The target was 2-hydroxymuconate tautomerase from Pseudomonas. Its site was a patchwork of short helical stretches and loops, bringing together hydrophobic side chains, exposed backbone and a few charges.

Target sequence: MRSVRSLREMPYIEVYDFAANVEQRRAATQEITDSLCAAYGISKDIVTLFFQRVEPDGYGHGGRFGAAAEAQRIFIKIHAYPRFDQMRRLAADAVTQAVVRAYGVPAEAIALYFIERPPSQVAHAGVLAGD

Starting binder, a 121-residue nanobody: QVQLQESGGGLVQAGGSLRLSCAASGTIISIYIGGWYRQAPGKEREFVAAINDDGGTNYADSVKGRFTISRDNAKNTVYLQMNSLKPEDTAVYYCAVLALLRGSDDVQEYWGQGTQVTVSS

This is the structural model for those sequences.
């Protein structure tokens, strides 16, 4: 049996949403995970999502605070090891569409940030992934 | 330093097959992600396929079902089996790897020199 070295990646996604209900978050969990996994060729078993509800007094946009901001934007951070540009392009499109489907918002309201960390900057169970 | 040696390109008639190889050598411990890109004259370089360290794959729509990416970890080599070739597959094919290097805990990106694939009708 051939062994394949794994860098023990555990990607995670932060979703900043507004007044989302349980059904929207359940759908987002499934849809976003499936989309990232398809784009990156990874198993859903290693992917984690965190939802962070943004209260009206915790939001600003365009120099406007709270309700005056009007253009509420869902920000998503995807934390993973480095990928080729095209893999990120596929993920950007697929995850954006997953958020559109789950939340019923236009794509223009969605921003994705890719935060890539090398294995030397990630630890699991107290051990650096590159060790 | 890592060197990528591509081979297997050439001239083939439409409907034919070619198998590209990309062997990585140098200070490499392992290939994290291996991939192929291609660039036709006057066009931007485009993604063809990638393969993860655990064997998961991803393909451009234009090649799905016709091309198969694979790897041999013992040889630090990535392959692209190209079947049912079409004239529009004509391009220089570049191997790319995200590689873990000896003396480093991080992955780094390397590119081959390219190999010409020409598909005649």
């Amino acid at each position: 049996m051939r062994s394949v070295r794994s860098l023990r990646e555990m990607p995670y996604i932060e979703v900043y949403d507004f007044a989302a209900n349980v059904e929207q978050r359940r759908a987002a969990t499934q849809e976003i995970t499936d989309s990232l996994c398809a784009a990156y060729g990874i198993s859903k078993d290693i992917v984690t999502l965190f939802f962070q509800r943004v209260e009206p007094d915790g939001y600003g946009h365009g120099g406007r605070f709270g309700a005056a901001a009007e253009a509420q934007r869902i920000f998503i951070k995807i934390h993973a090891y480095p990928r080729f540009d095209q893999m990120r392009r596929l993920a950007a499109d697929a995850v954006t569409q997953a958020v559109v489907r789950a939340y019923g918002v236009p794509a223009e309201a969605i921003a994705l940030y890719f935060i890539e960390r090398p294995p030397s900057q990630v630890a699991h169970a107290g051990v650096l992934a590159g060790d | 330093q890592v060197q990528l040696q591509e081979s297997g390109g050439g001239l083939v008639q439409a409907g034919g097959s070619l198998r590209l190889s990309c062997a990585a050598s140098g200070t490499i411990i392992s290939i994290y992600i291996g991939g192929w890109y291609r660039q036709a004259p006057g066009k931007e370089r485009e993604f063809v396929a990638a393969i993860n360290d655990d064997g998961g794959t991803n393909y451009a729509d234009s090649v799905k079902g016709r091309f198969t990416i694979s790897r041999d970890n013992a040889k630090n080599t990535v392959y692209l089996q190209m079947n049912s070739l079409k004239p529009e597959d004509t391009a220089v094919y570049y191997c790319a790897v995200l590689a873990l290097l000896r003396g480093s805990d991080d992955v780094q990106e390397y590119w081959g020199q390219g190999t010409q694939v020409t598909v005649s009708s």

Numbering runs sequentially along each chain, not by an antibody scheme. None of these binders was made or tested, so every structure and binding effect here is a prediction.

At the start, the binder's CDR1 reached target L7 and Y81, CDR2 met the backbone of target A39 to G41, and CDR3 extended toward target P118 and S120. All three loops and the framework gathered around target F84. Each round mutated the current lead, initially this nanobody.

## Round 1: position 58

Given N58→D in CDR2, the binder was predicted to bind worse. Asparagine had hydrogen-bonded to the backbone of target A39, whereas aspartate only grazed A38 to Y40. A carboxylate cannot donate to a backbone carbonyl and is costly to desolvate, which may explain the loss. The starting design stayed in front.

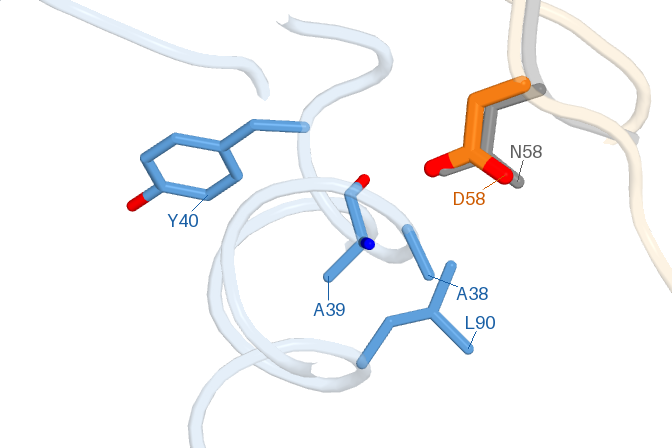
N58→D beside target A38, A39 and Y40, with the old side chain gray, the new one orange and target residues blue. Throughout, dashed lines are the polar contacts of just the one model drawn; the description keeps to bonds found in a majority of the models.

## Round 2: positions 98 and 105

With L98→I and D105→G in CDR3, predicted affinity rose above the current lead's. Isoleucine lay against target R83 and F84, as leucine had. Glycine gave up packing against target S120 but removed a negative charge near target D131, plausibly easing repulsion. Framework Y37 also gained a hydrogen bond to target D85. Neither mutation could be credited alone, and both were carried forward.

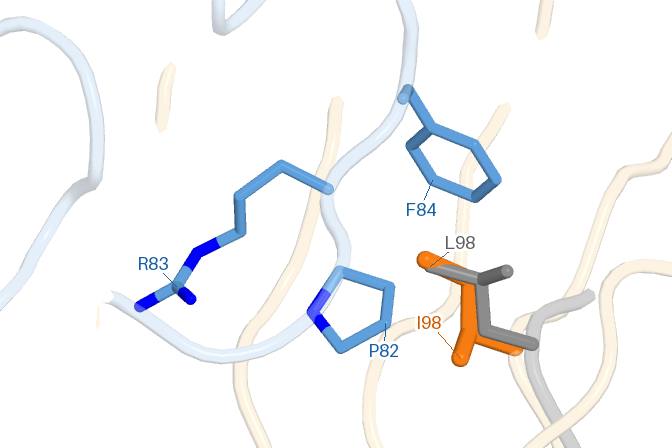
L98→I with target P82, R83 and F84.

## Round 3: positions 30, 97 and 107

The variant with S30→R in CDR1 and V97→D and V107→I in CDR3 looked like a weaker binder in the model. Arginine reached the backbone of target R5, and isoleucine kept valine's contacts with target P82 and P119, but binder L100 lost target L7. Position 97 still only brushed target F84, so a poorly accommodated charge there was one possible cause. The lead stood.

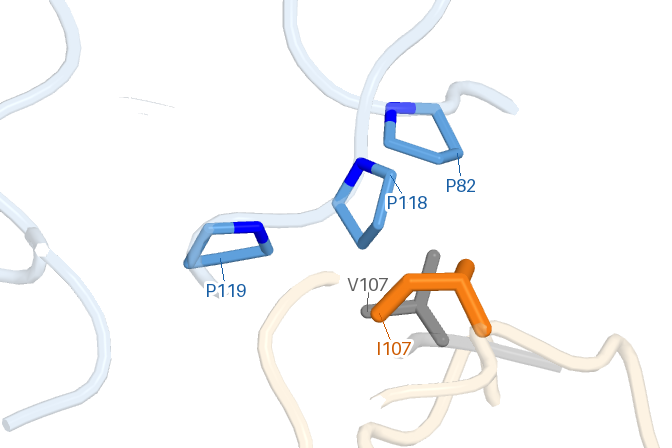
V107→I near target P82, P118 and P119, with the old binder laid onto the new pose.

## Round 4: positions 52, 98 and 106

Given N52→L in CDR2 and I98→L and D106→Y in CDR3, the binder was expected to bind less well. Leucine could not replace N52's hydrogen bonds to the backbone of target Y40 and G41. Tyrosine dropped D106's bonds to target S120, and binder L100 again left target L7. Position 98 kept its partners, so the lost polar contacts seemed the likelier cost. None was kept.

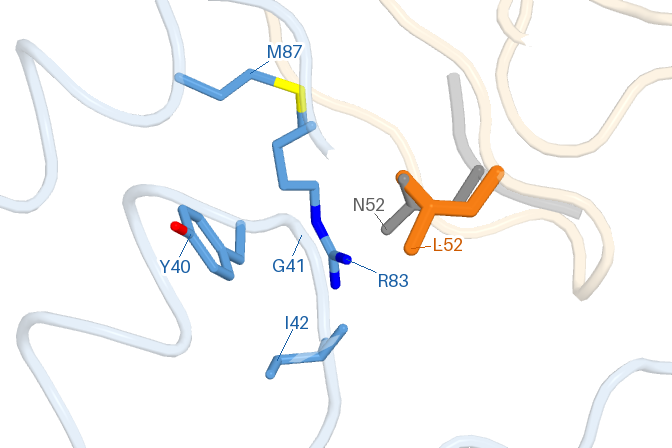
N52→L beside target Y40, G41, I42, R83 and M87.

## Round 5: positions 32, 35 and 100

With Y32→F and G35→K in CDR1 and L100→F in CDR3, predicted affinity sank far below the current lead's. No reliable pose emerged, so the new contacts could not be read. Previously, Y32 had rested on target L7 and Y81 and bonded to E9, while L100 also met L7. Replacing a glycine near target F84 with a long, charged lysine was a plausible but unproven culprit. The lead was unchanged.

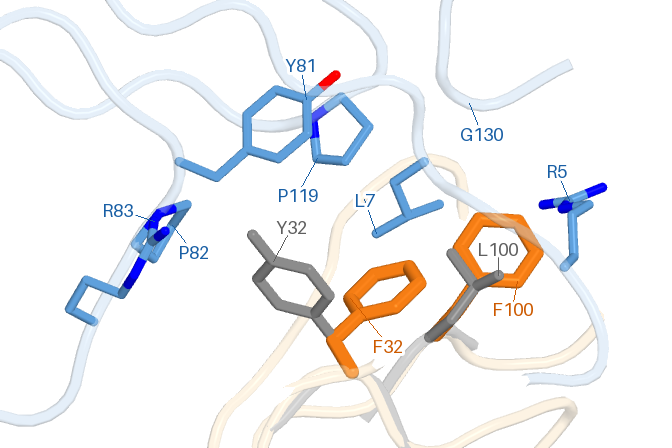
Y32→F and L100→F near target L7, Y81 and P119, with the variant laid onto the earlier design's pose.

## Round 6: positions 57, 98 and 106

The variant with T57→Q in CDR2 and I98→Q and D106→M in CDR3 looked like a poorer binder in the model. Q57 lost threonine's light touch on target G41. Q98 stayed against target F84 but traded packing on R83 for a backbone hydrogen bond. M106 surrendered aspartate's bonds to target S120, though the backbone of binder G105 picked one up. The new bonds apparently did not repay the losses, and the lead stayed.

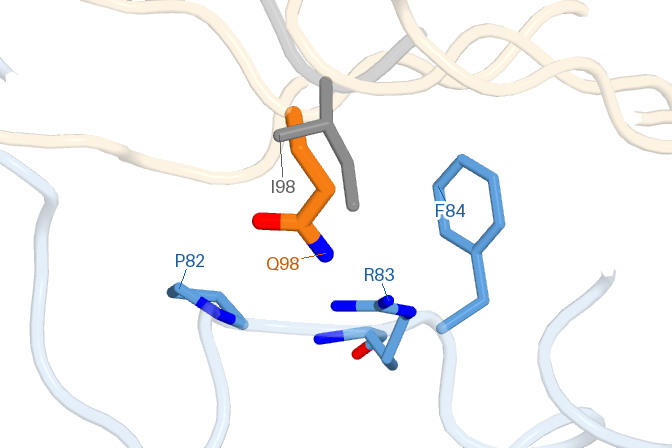
I98→Q with target P82, R83 and F84.

## Round 7: positions 30, 32 and 33

Given S30→L, Y32→M and I33→T in CDR1, the binder was predicted to bind better. Serine had hardly reached the target, but leucine settled against target L7. Methionine lost the hydrogen bond to target E9, yet kept L7 and Y81 and added P119. Threonine held target F84 while releasing R83.

Elsewhere, binder D53, I98 and L100 gained packing with target L7, P82 and P119 respectively, while D106 let go of P118 and S120. Broader nonpolar contact seemed to outweigh the lost hydrogen bonds, and all three mutations entered the lead.

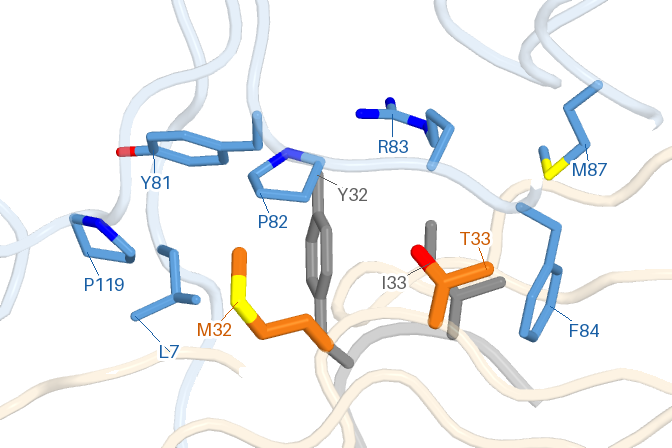
Y32→M and I33→T among target L7, Y81, R83, F84 and P119.

## Round 8: positions 34 and 58

With G34→T in CDR1 and N58→S in CDR2, computed affinity fell below the current lead's. Serine preserved asparagine's hydrogen bonds to the backbone of target A38 and A39. Threonine, like glycine, only skimmed target F84, but binder A50 lost its packing against that ring, hinting at crowding. Both were dropped.

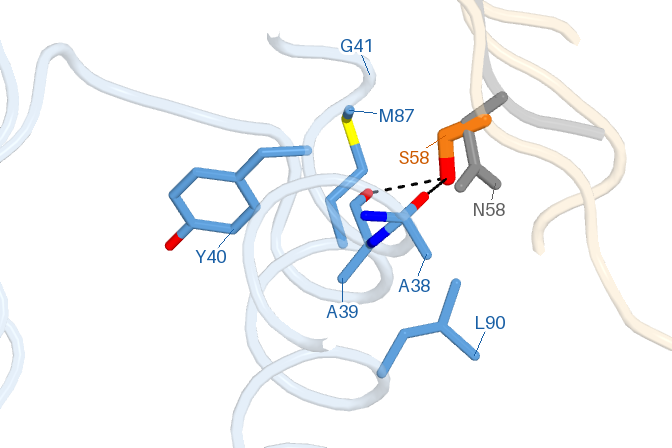
N58→S beside target A38, A39 and Y40.

## Round 9: positions 29 and 98

The variant with I29→G in CDR1 and I98→V in CDR3 looked like a worse binder in the model. Position 29 had no stable target contact either way, although glycine might have loosened the loop. Valine, a carbon shorter than isoleucine, kept target F84 but lost P82 and R83, suggesting that reach mattered. The lead held.

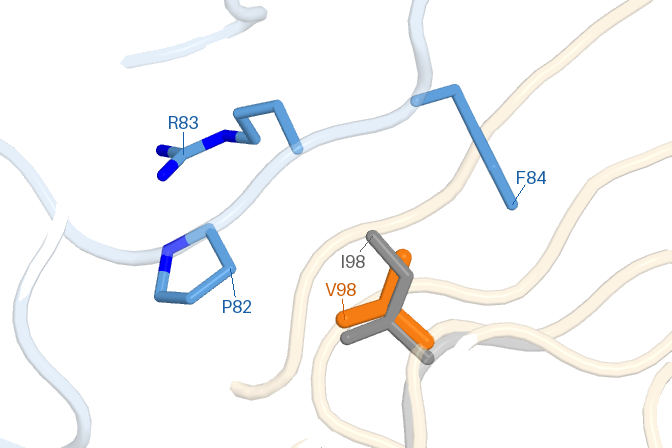
I98→V with target P82, R83 and F84.

## Round 10: positions 30 and 32

Given L30→R and M32→L in CDR1, the binder was expected to bind about as well as before. Arginine maintained the contact with target L7, presumably through its aliphatic stem, and bonded to the backbone of R5. L32 exchanged target L7 for P82 while retaining Y81 and P119. The trade appeared even, and neither mutation was adopted.

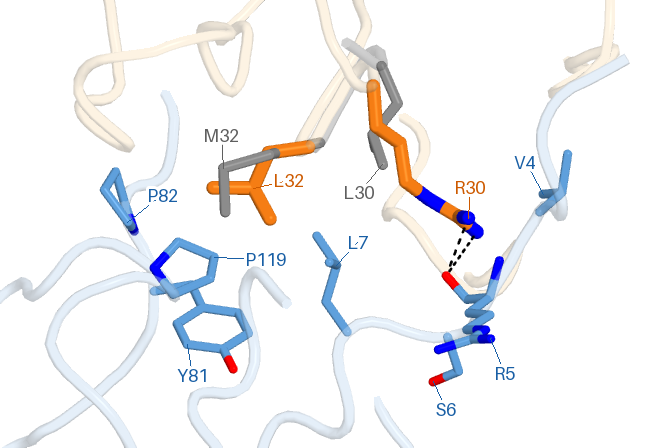
M32→L and L30→R near target R5, L7, Y81, P82 and P119.

## Round 11: position 30

With L30→F in CDR1, predicted affinity stayed roughly level with the current lead's. The ring lay against target R5 as well as leucine's partner, L7. The extra contact brought no evident benefit, as might be expected at a tolerant rim position, so leucine stayed.

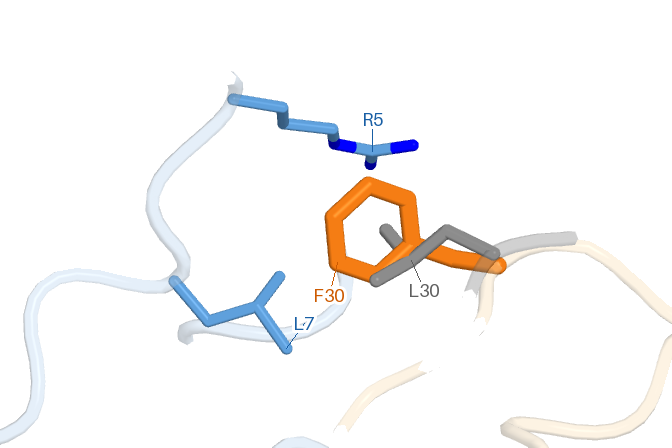
L30→F against target R5 and L7.

## Round 12: position 58

The N58→V variant, changed in CDR2, looked like a better binder in the model. Valine abandoned the hydrogen bonds to the backbone of target A38 and A39 and nestled against Y40. Those bonds may have been worth little more than bonds to water, whereas a compact hydrophobe could bury surface against the tyrosine. This also fitted aspartate's poor showing. The gain belonged to this mutation alone, and it joined the lead.

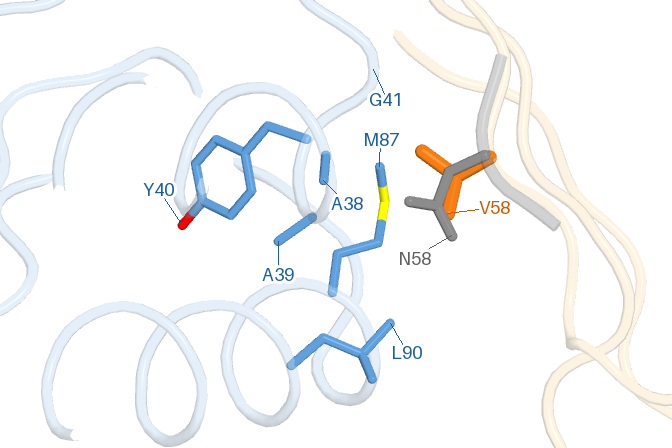
N58→V beside target A38, A39 and Y40.

## Round 13: positions 53, 58 and 98

Given D53→E and V58→S in CDR2 and I98→V in CDR3, the binder was predicted to bind far worse. Glutamate still touched target L7 but lost aspartate's bond to its backbone. Serine gave up target Y40, valine again fell short of P82 and R83, and framework F47 parted from target M87. Weakening several patches together probably explained the size of the drop. The lead was retained.

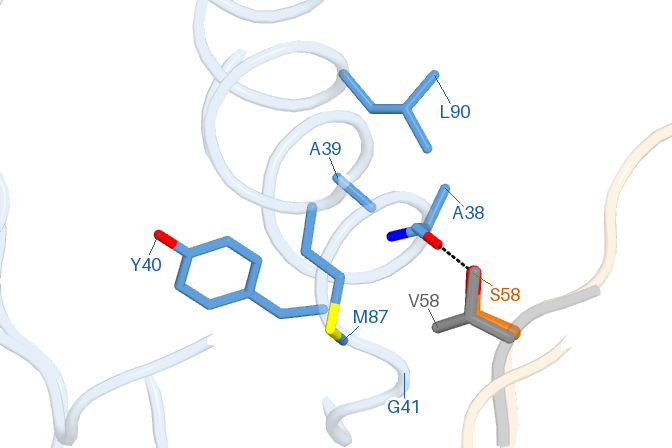
V58→S near target A38, A39, Y40 and G41.

## Round 14: positions 34, 54 and 105

With G34→S in CDR1, D54→Q in CDR2 and G105→L in CDR3, modelled affinity dropped below the current lead's. S34 and Q54 remained marginal contacts, near target F84 and S6 respectively. L105 bonded to target S120, but only through its own backbone. Meanwhile binder N52 lost its bonds to target Y40 and R83, and L100 lost P119. The larger side chains may have shifted their neighbours, and none was kept.

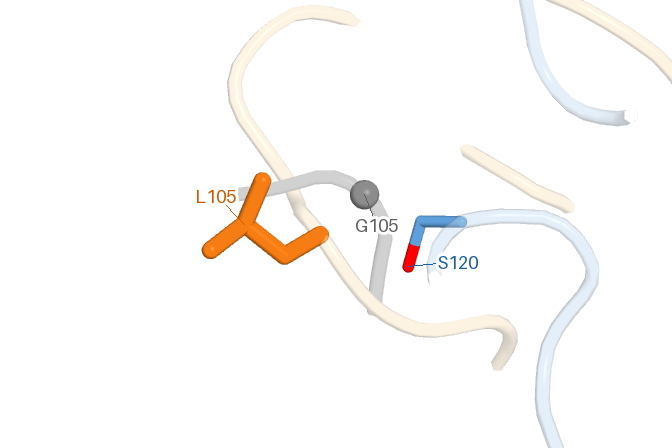
G105→L beside target S120.

## Round 15: positions 30, 32 and 33

The variant with L30→S, M32→L and T33→V in CDR1 looked neither better nor worse in the model. Serine largely withdrew from target L7, L32 again swapped L7 for P82, and valine met target F84 as threonine had. Framework F47 lost target M87. The contacts did not explain why these losses cost so little, but L30 and T33's hydroxyl both appeared dispensable. The lead stood.

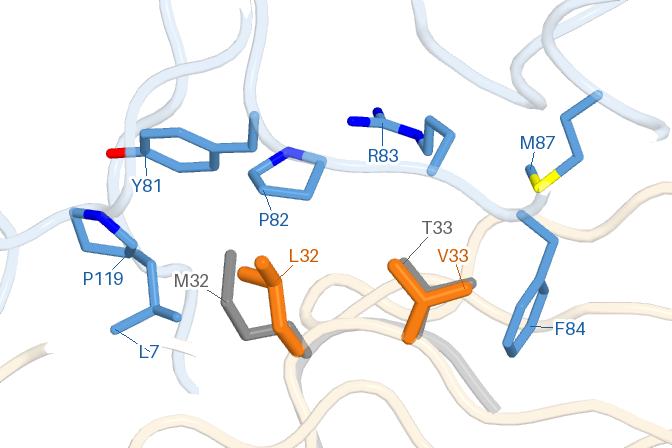
M32→L and T33→V among target L7, Y81, P82, F84 and P119.

## Round 16: positions 52, 53 and 98

Given N52→D and D53→V in CDR2 and I98→Y in CDR3, the binder was expected to bind more weakly. D52 formed a salt bridge with target R83, but lost the backbone bonds to Y40 and G41 and sat near negatively charged E9. V53 relinquished target L7. Tyrosine kept isoleucine's partners and added a bond to target R83's backbone. Amid other reshuffled packing, the CDR2 losses seemed the likelier cause, and the variant was set aside.

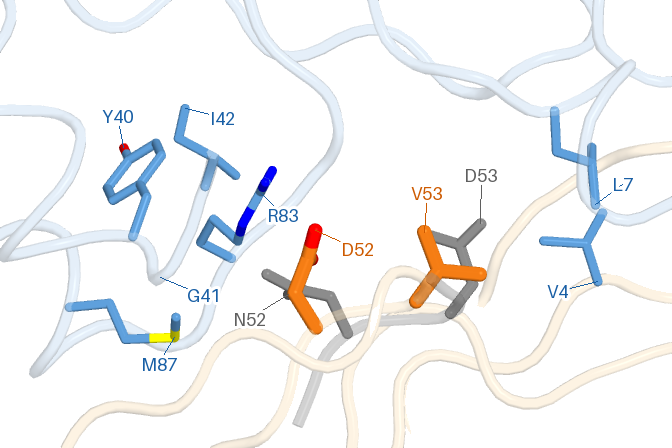
N52→D and D53→V near target L7, Y40, G41 and R83.

## Round 17: position 34

With G34→T alone in CDR1, predicted affinity sank below the current lead's. Threonine still scarcely reached target F84, yet binder A50 lost that ring, N52 its bond to target R83, and D53 its bond to the backbone of target L7. Added bulk here probably displaced CDR2, and may also have accounted for round 8. Glycine stayed.

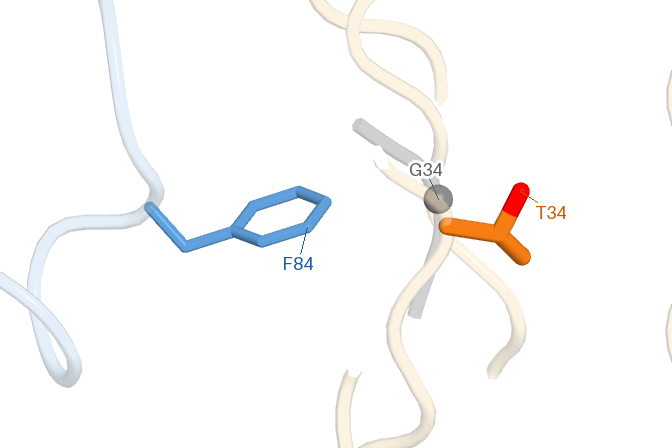
G34→T beside target F84.

## What the predictions favor

The best design came from round 12 and carried S30→L, Y32→M, I33→T, N58→V, L98→I and D105→G. It was predicted to bind far better than the start, with a confidently modelled interface.

Final sequence: QVQLQESGGGLVQAGGSLRLSCAASGTIILIMTGGWYRQAPGKEREFVAAINDDGGTVYADSVKGRFTISRDNAKNTVYLQMNSLKPEDTAVYYCAVIALLRGSGDVQEYWGQGTQVTVSS

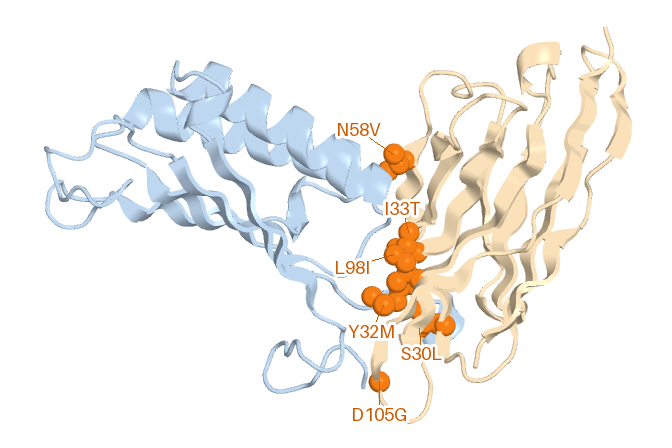
The final complex, with the target pale blue, the binder pale orange and side chains that differ from the start as orange spheres.

The predictions favored a snug enclosure of target F84 by binder T33, Y37, A50, A96, I98 and E109, with framework Y37 and F47 also holding the target's D85 to M87 stretch. Isoleucine at binder position 98 spanned target P82 to F84, and every variant replacing it fared worse, though always alongside other mutations.

On the flanks, the models favored valine at binder position 58 against target Y40, and methionine or leucine at 32 against target Y81 and P119. Binder N52 and D53 supplied short polar side chains that bonded to target backbone and seemed worth preserving. Position 30 was permissive, and 33 accepted threonine or valine.

The predictions argued against enlarging binder G34 or placing aspartate at 58. More tentatively, they disfavored charges at binder positions 35 and 97, near target F84, and acids at 52 and 105, near target E9 and D131.